Client: My target is a MobA-like NTP transferase domain-containing protein from Synechococcales: MSPLHRDSSPLLSACVLSGGLSRRMGRDKALLPHHSHPTWLEHISALLLQLHLPVQVLTRHREHLQLQQRLPTVKVQLEPPPWRGPLQGMARVLPRDGNFALFTAPVDMPRLQCSDLQEILWAWQDNTDEAVIASDGNRLQPLLGIYPGGPGQHSSMLEVLNCANGCWMDWLEQIPYRSVRLRADRLLNCNRPADLKAVLP

My starting design is a 75-residue minibinder: MKINLSENQILLLIALLANFYGVDLSDEEIKEEFKKLAEKSSLEDAFREFLKEKLNIPDSLIDNYAEILEKQFKR

Structure prediction before any mutation:
Amino acid sequence: MSPLHRDSSPLLSACVLSGGLSRRMGRDKALLPHHSHPTWLEHISALLLQLHLPVQVLTRHREHLQLQQRLPTVKVQLEPPPWRGPLQGMARVLPRDGNFALFTAPVDMPRLQCSDLQEILWAWQDNTDEAVIASDGNRLQPLLGIYPGGPGQHSSMLEVLNCANGCWMDWLEQIPYRSVRLRADRLLNCNRPADLKAVLP
Amino acid sequence: MKINLSENQILLLIALLANFYGVDLSDEEIKEEFKKLAEKSSLEDAFREFLKEKLNIPDSLIDNYAEILEKQFKR
């Protein structure tokens, strides 16, 4: 148990999970233009900054370091190989200390608004011992949520990562969580050329 | 910079930023080092010196982090 004691909710930081190139599109989606910001990466980072959170970006791409010129309080972290999917990335950034929690967000939801992130935050504040995961009403969106830190959360994650096919959803089955329903159009994952036509400037 | 935070809240912010920057400091190490700095200066100056010297956070960012994180205690 930490000798520092908390007299309020856990403190939050945020992590943007910047995926690699889309296999179907062959493009780095993080650097696609956004109508409000030069890139999708800057868009989501700026939204998280509006919640008064320190923001890090976990990425494989050195080009994303350029974000720090425009948003100097955002810390871009290069993920070293091997790259085995988002759960391994999560293991690098989730706090081991239960005084802290992590707000995660993917880069490929360009329609997200600050109000969507605020709804996740409000839902989590009702019970900060549970993770809160966005849902579009049909599917969970586990990369968009708030995850409490702590050694139990890490232990369950490492158990899943030791399994040959362990994934983020397998980890969710091992931790307490609930979902918050958001508008499906806000959570659109843009993975196909037609999706890009609808969202690009 | 004006900080309206208790010493314990400052220590929690330091611990958050240590984790955020990947600096391996135990809670006891944080408390011990901060106490030494706070004996020689105000809580604000000790906080700033800790971030600069122990976490290698640039001076240009320290005010921004303090402002951002103070608001988390007002939620």

Where does it sit?

Consultant: Binder helix 1 lies across target strand residues L11, S13, Q56, K75 and F100. Helix 4 covers the target loops around H52, P54 and T73, and helix 2 meets the target's N-terminal tail. All structures and binding effects here are computed, and would need confirming by experiment.

Client: With the start as our baseline, does L to I at position 12 bind more tightly?

Consultant: No, it is predicted to bind less tightly. Isoleucine keeps target R6 but trades N99 for target L11. Branching nearer the backbone may fit this spot less well.

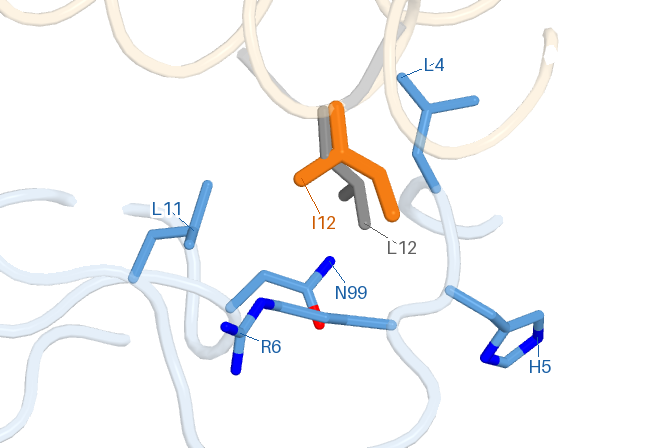
L to I at position 12, with the old side chain gray, the new one orange, and target residues including R6, L11 and N99 blue. Here and below, any dashes link polar atoms that lie close in one sampled model; only those that persist from model to model count as bonds in the text.

Client: Would N to K at position 8 with L to F at position 16 help or hurt?

Consultant: Help, by prediction, so both enter the baseline. Position 8 loses its hydrogen bond to the target's H5 backbone. F16 keeps target L11 and F100 and also reaches target L12, S13 and P54. The broader ring plausibly covers this largely nonpolar patch better, though neither mutation is tested alone.

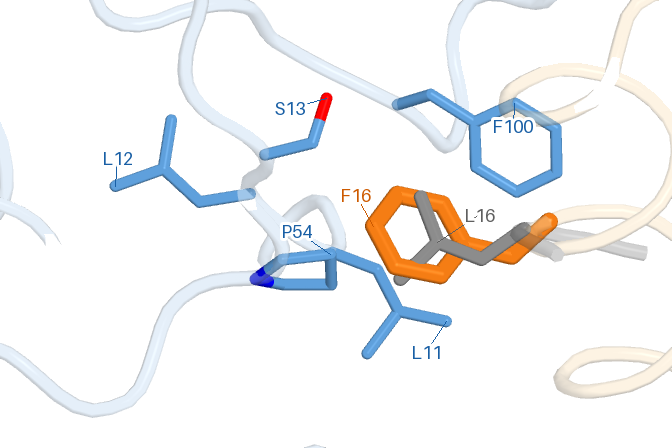
L to F at position 16, beside target L11, L12, S13, P54 and F100.

Client: Would I regret ordering Y to L at position 65 with K to M at position 71?

Consultant: Probably; predicted binding gets far worse. Y65 rests on target P54 and hydrogen-bonds to the T73 backbone, whereas leucine only grazes them. M71 still meets target H52, so I suspect the lost ring.

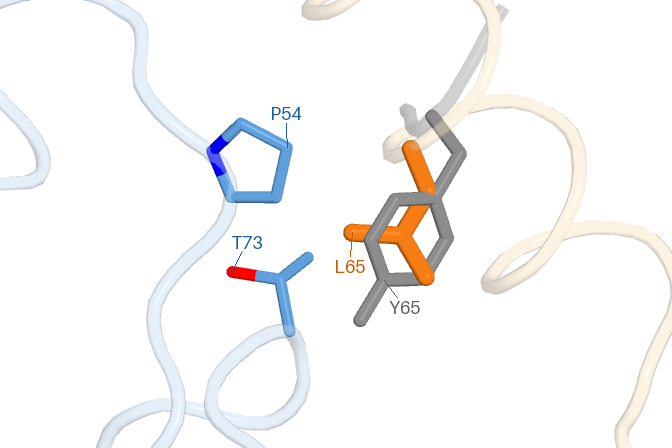
Y to L at position 65, near target P54 and T73.

Client: Does F to L at position 20 with Q to Y at position 72 improve binding?

Consultant: No, modelled binding is much worse, and the binder shifts. Leucine gives up target S13, P54 and V55. Y72 keeps the hydrogen bond to the target's L12 backbone and adds one to P10, apparently without compensating.

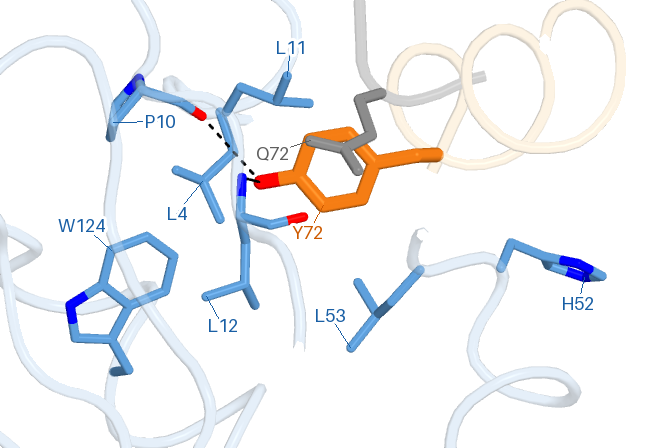
Q to Y at position 72, near target P10, L11, L12 and L53.

Client: Tell me plainly whether F to W at position 20 with Q to K at position 72 helps or harms.

Consultant: It harms predicted binding severely. The baseline has F20 nestled against the target strands and Q72 bonded to the target backbone. The mutant cannot be placed reliably, so there are no new contacts to interpret.

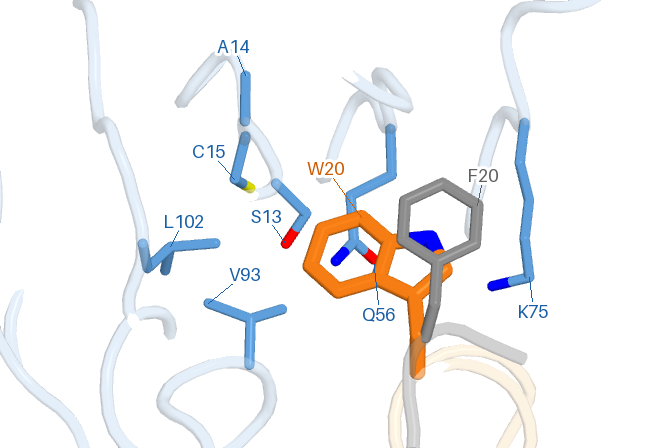
F to W at position 20, overlaid on the baseline pose near target S13, Q56 and K75.

Client: Does F to E at position 20 alone bind more tightly than the baseline?

Consultant: No, far less tightly in the prediction. F20 touches target S13, P54, V55, Q56 and K75; glutamate retains only K75, and the binder moves. A carboxylate seems a poor substitute for the ring, even beside a lysine.

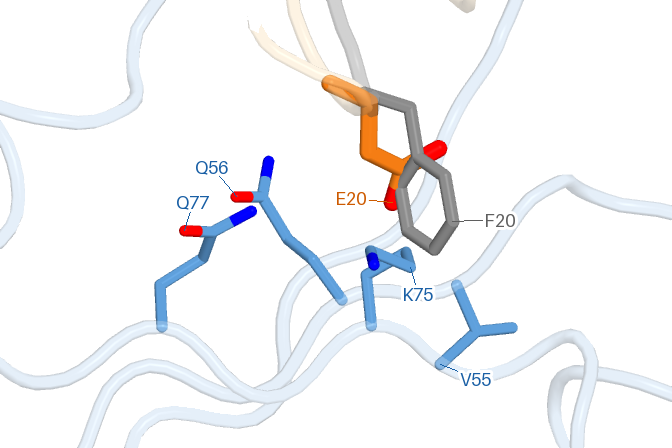
F to E at position 20 near target Q56 and K75, with the old binder overlaid on the new pose.

Client: Would Y to N at position 65 with Q to M at position 72 help or hurt?

Consultant: Hurt badly, by prediction. N65 touches target T73 but leaves P54, while M72 settles against target L11 and P54. Both positions lose their hydrogen bonds to the target backbone, and either mutation could be responsible.

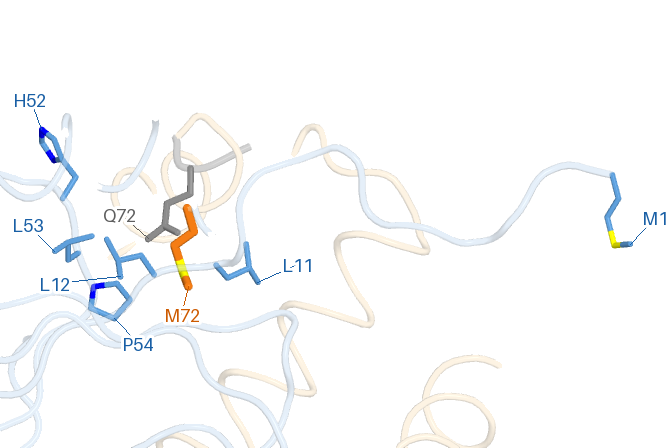
Q to M at position 72, near target L11, L12 and P54.

Client: Is F to W at position 16 with I to S at position 68 something I'd regret?

Consultant: Probably; expected binding falls sharply. Tryptophan keeps the old contacts except target L12. I68 lies against target H52, L53 and P54, while serine merely brushes H52. Losing that nonpolar cover may matter, as may tryptophan's bulk.

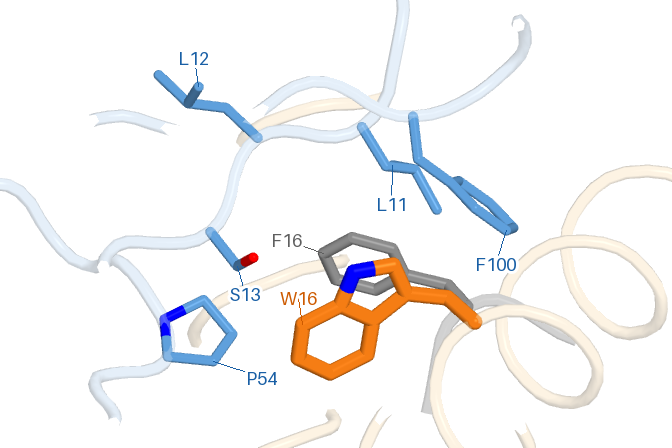
F to W at position 16, beside target L11, L12, P54 and F100.

Client: Does Y to F at position 65 with I to V at position 68 improve binding?

Consultant: No, the prediction is roughly neutral, so the baseline stays. F65 loses the hydrogen bond to target T73 but keeps P54, and V68 holds only target H52. This suggests the tyrosine hydroxyl is dispensable and a smaller nonpolar residue suffices at 68.

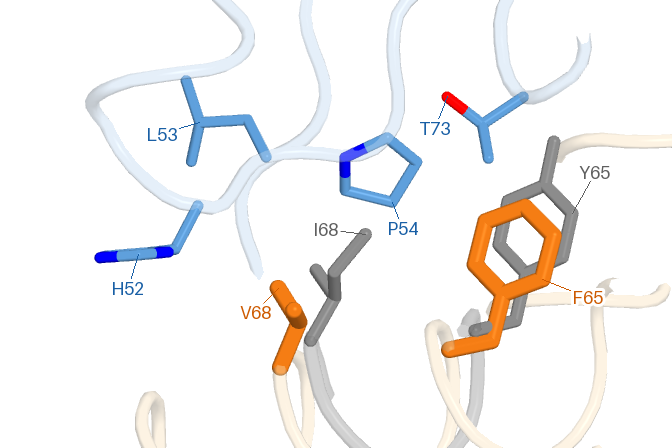
Y to F at position 65 and I to V at position 68, near target H52, L53, P54 and T73.

Client: Plainly, does F to Q at position 20 with L to P at position 61 help or harm?

Consultant: It greatly harms predicted binding, and no trustworthy placement emerges. Glutamine removes the ring, while proline replaces a leucine touching target P72 and T73 and could distort helix 4. Their effects cannot be separated.

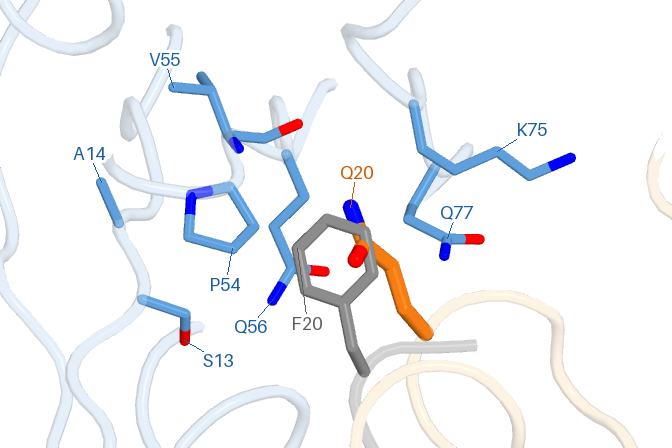
F to Q at position 20, with target S13, P54, Q56 and K75.

Client: Does the mutant with F to D at position 73 bind more tightly?

Consultant: No, about as tightly, by prediction. F73 contacts target L11, whereas aspartate only skims target S8. This ring seems to contribute little.

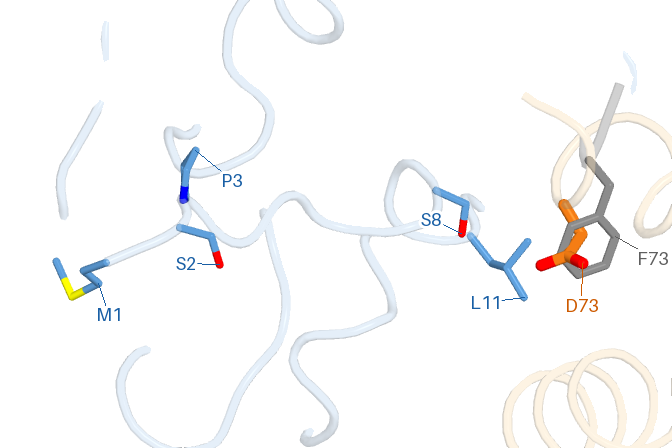
F to D at position 73, near target S8 and L11.

Client: Would Q to A at position 9 with F to I at position 20 help or hurt?

Consultant: Hurt, with a large predicted loss. Position 9 has no lasting target contact either way. The binder shifts, and I20 keeps only target K75 while gaining a backbone hydrogen bond to Q77. Being hydrophobic is apparently not enough here.

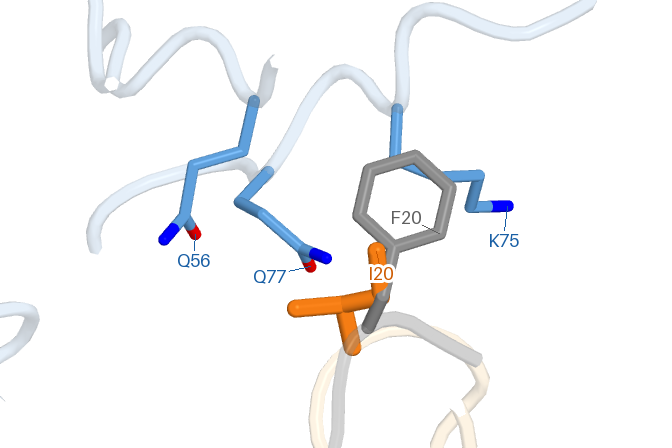
F to I at position 20 near target Q56, K75 and Q77, with the old binder overlaid on the new pose.

Client: Would I regret Y to T at position 21 with K to Y at position 74?

Consultant: Not really; computed binding is about unchanged, and the baseline stays. Y21 leans on target K75, and T21 hydrogen-bonds to it through the backbone instead, perhaps an even trade. Neither residue at 74 steadily engages the target.

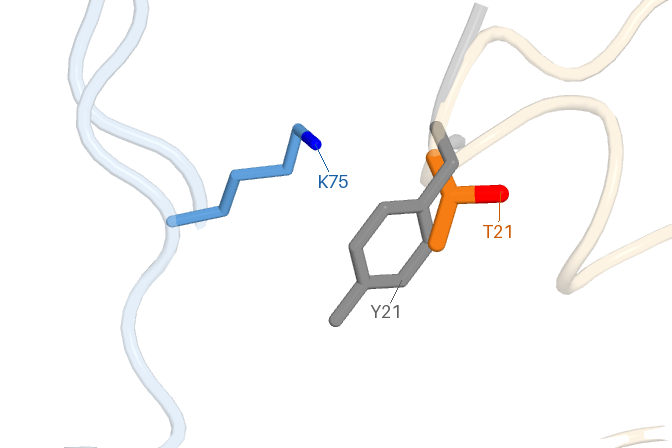
Y to T at position 21, beside target K75.

Client: Does E to K at position 49 with N to V at position 64 improve binding?

Consultant: Yes, predicted binding improves, and both join the baseline. Position 49, on helix 3, has no steady partner on the target, while 64 touches target T73 before and after. Valine may suit threonine's methyl group, but the contacts don't explain the gain.

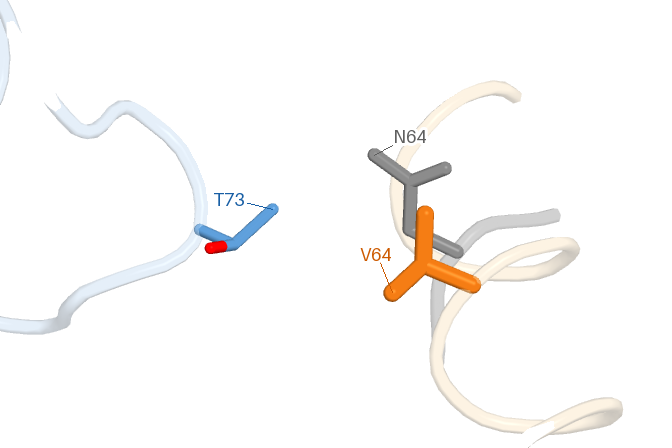
N to V at position 64, beside target T73.

Client: Tell me whether F to L at position 16 with F to L at position 73 helps or harms.

Consultant: It harms modelled binding. L16 loses target L12, S13 and P54, while L73 still reaches target L11. Since 73 tolerates even aspartate, the missing ring at 16 is the likelier cause.

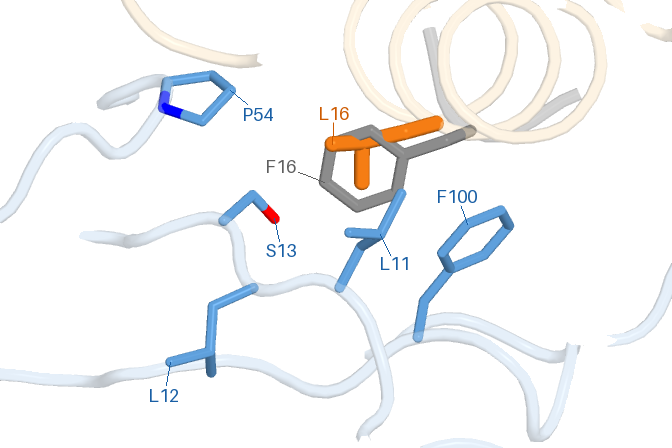
F to L at position 16, beside target L11, L12, S13, P54 and F100.

Client: Does F to V at position 20 with Y to F at position 65 bind more tightly?

Consultant: No, it is expected to bind far less tightly. Valine loses the ring's packing, leaving just a backbone hydrogen bond to target Q77. F65 stays on target P54 and is tolerated in another mutant, which points to position 20.

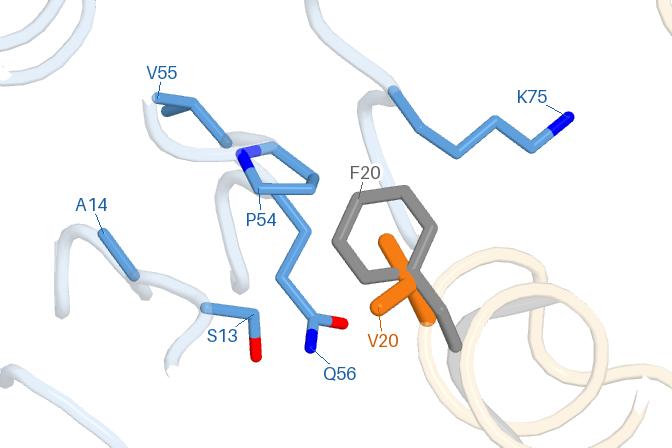
F to V at position 20, near target S13, P54, Q56 and K75.

Client: Would L to G at position 13 help or hurt?

Consultant: Help, by prediction, and it enters the baseline. Glycine nearly abandons leucine's contact with target L11. Meanwhile, binder K8 gains a salt bridge to target D7, binder L11 meets target L4, and binder L12 meets target R6, though helix 4 loses some packing. Glycine usually destabilizes helices, but less bulk may let the target's tail settle closer.

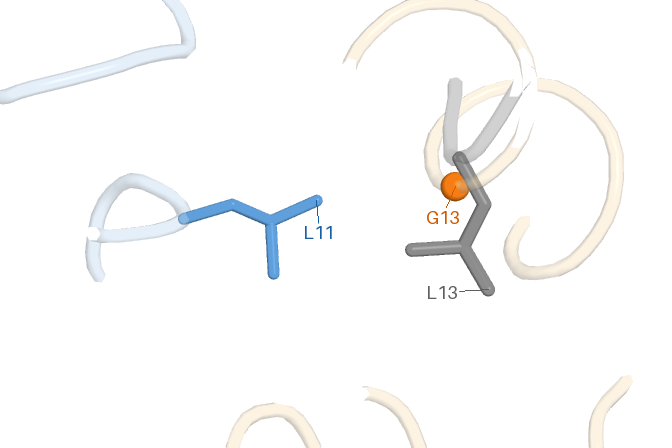
L to G at position 13, beside target L11.

Client: Would I regret ordering F to Y at position 16 with R to W at position 75?

Consultant: Not really; predicted binding is about the same, so neither is kept. Y16 loses target S13 but hydrogen-bonds to the target's L12 backbone. At the binder's end, R75 hardly reaches the target, whereas W75 lies against target L12 and L121. Packing lost at binder F20, Y21 and Y65 may offset these gains.

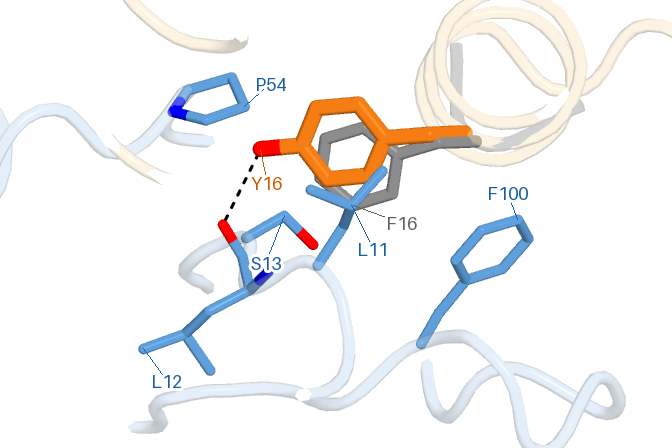
F to Y at position 16, beside target L11, L12, S13, P54 and F100.

Client: Which design comes out best overall?

Consultant: The one carrying K8, G13, F16, K49 and V64, which has a confidently modelled interface and far better predicted binding than the start: MKINLSEKQILLGIAFLANFYGVDLSDEEIKEEFKKLAEKSSLEDAFRKFLKEKLNIPDSLIDVYAEILEKQFKR

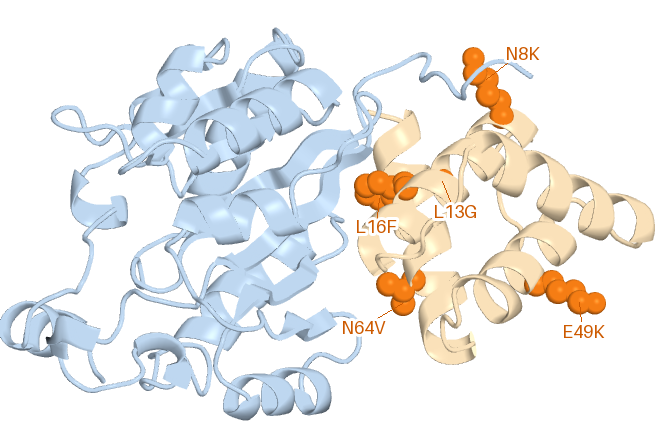
The final complex, with the target pale blue, the binder pale orange and side chains differing from the start as orange spheres.

Client: What does this target want from a binder?

Consultant: The predictions favor phenylalanines at 16 and 20 on helix 1, covering the target surface around S13 and P54. Every mutant replacing F20 fares far worse, although only glutamate is tested alone. At 16, tyrosine looks tolerable, while mutants with leucine or tryptophan fall behind. Nearby, they prefer leucine to isoleucine at 12, and glycine to leucine at 13.

On helix 4, where the evidence comes from paired mutations, they favor an aromatic ring at 65 against target P54, a nonpolar side chain at 68 beside target H52, and glutamine at 72 to hydrogen-bond with the target backbone. V64 is favored together with K49, and positions 21 and 73 to 75 seem forgiving. Avoid small polar residues at 65 and 68 and, above all, giving up F20.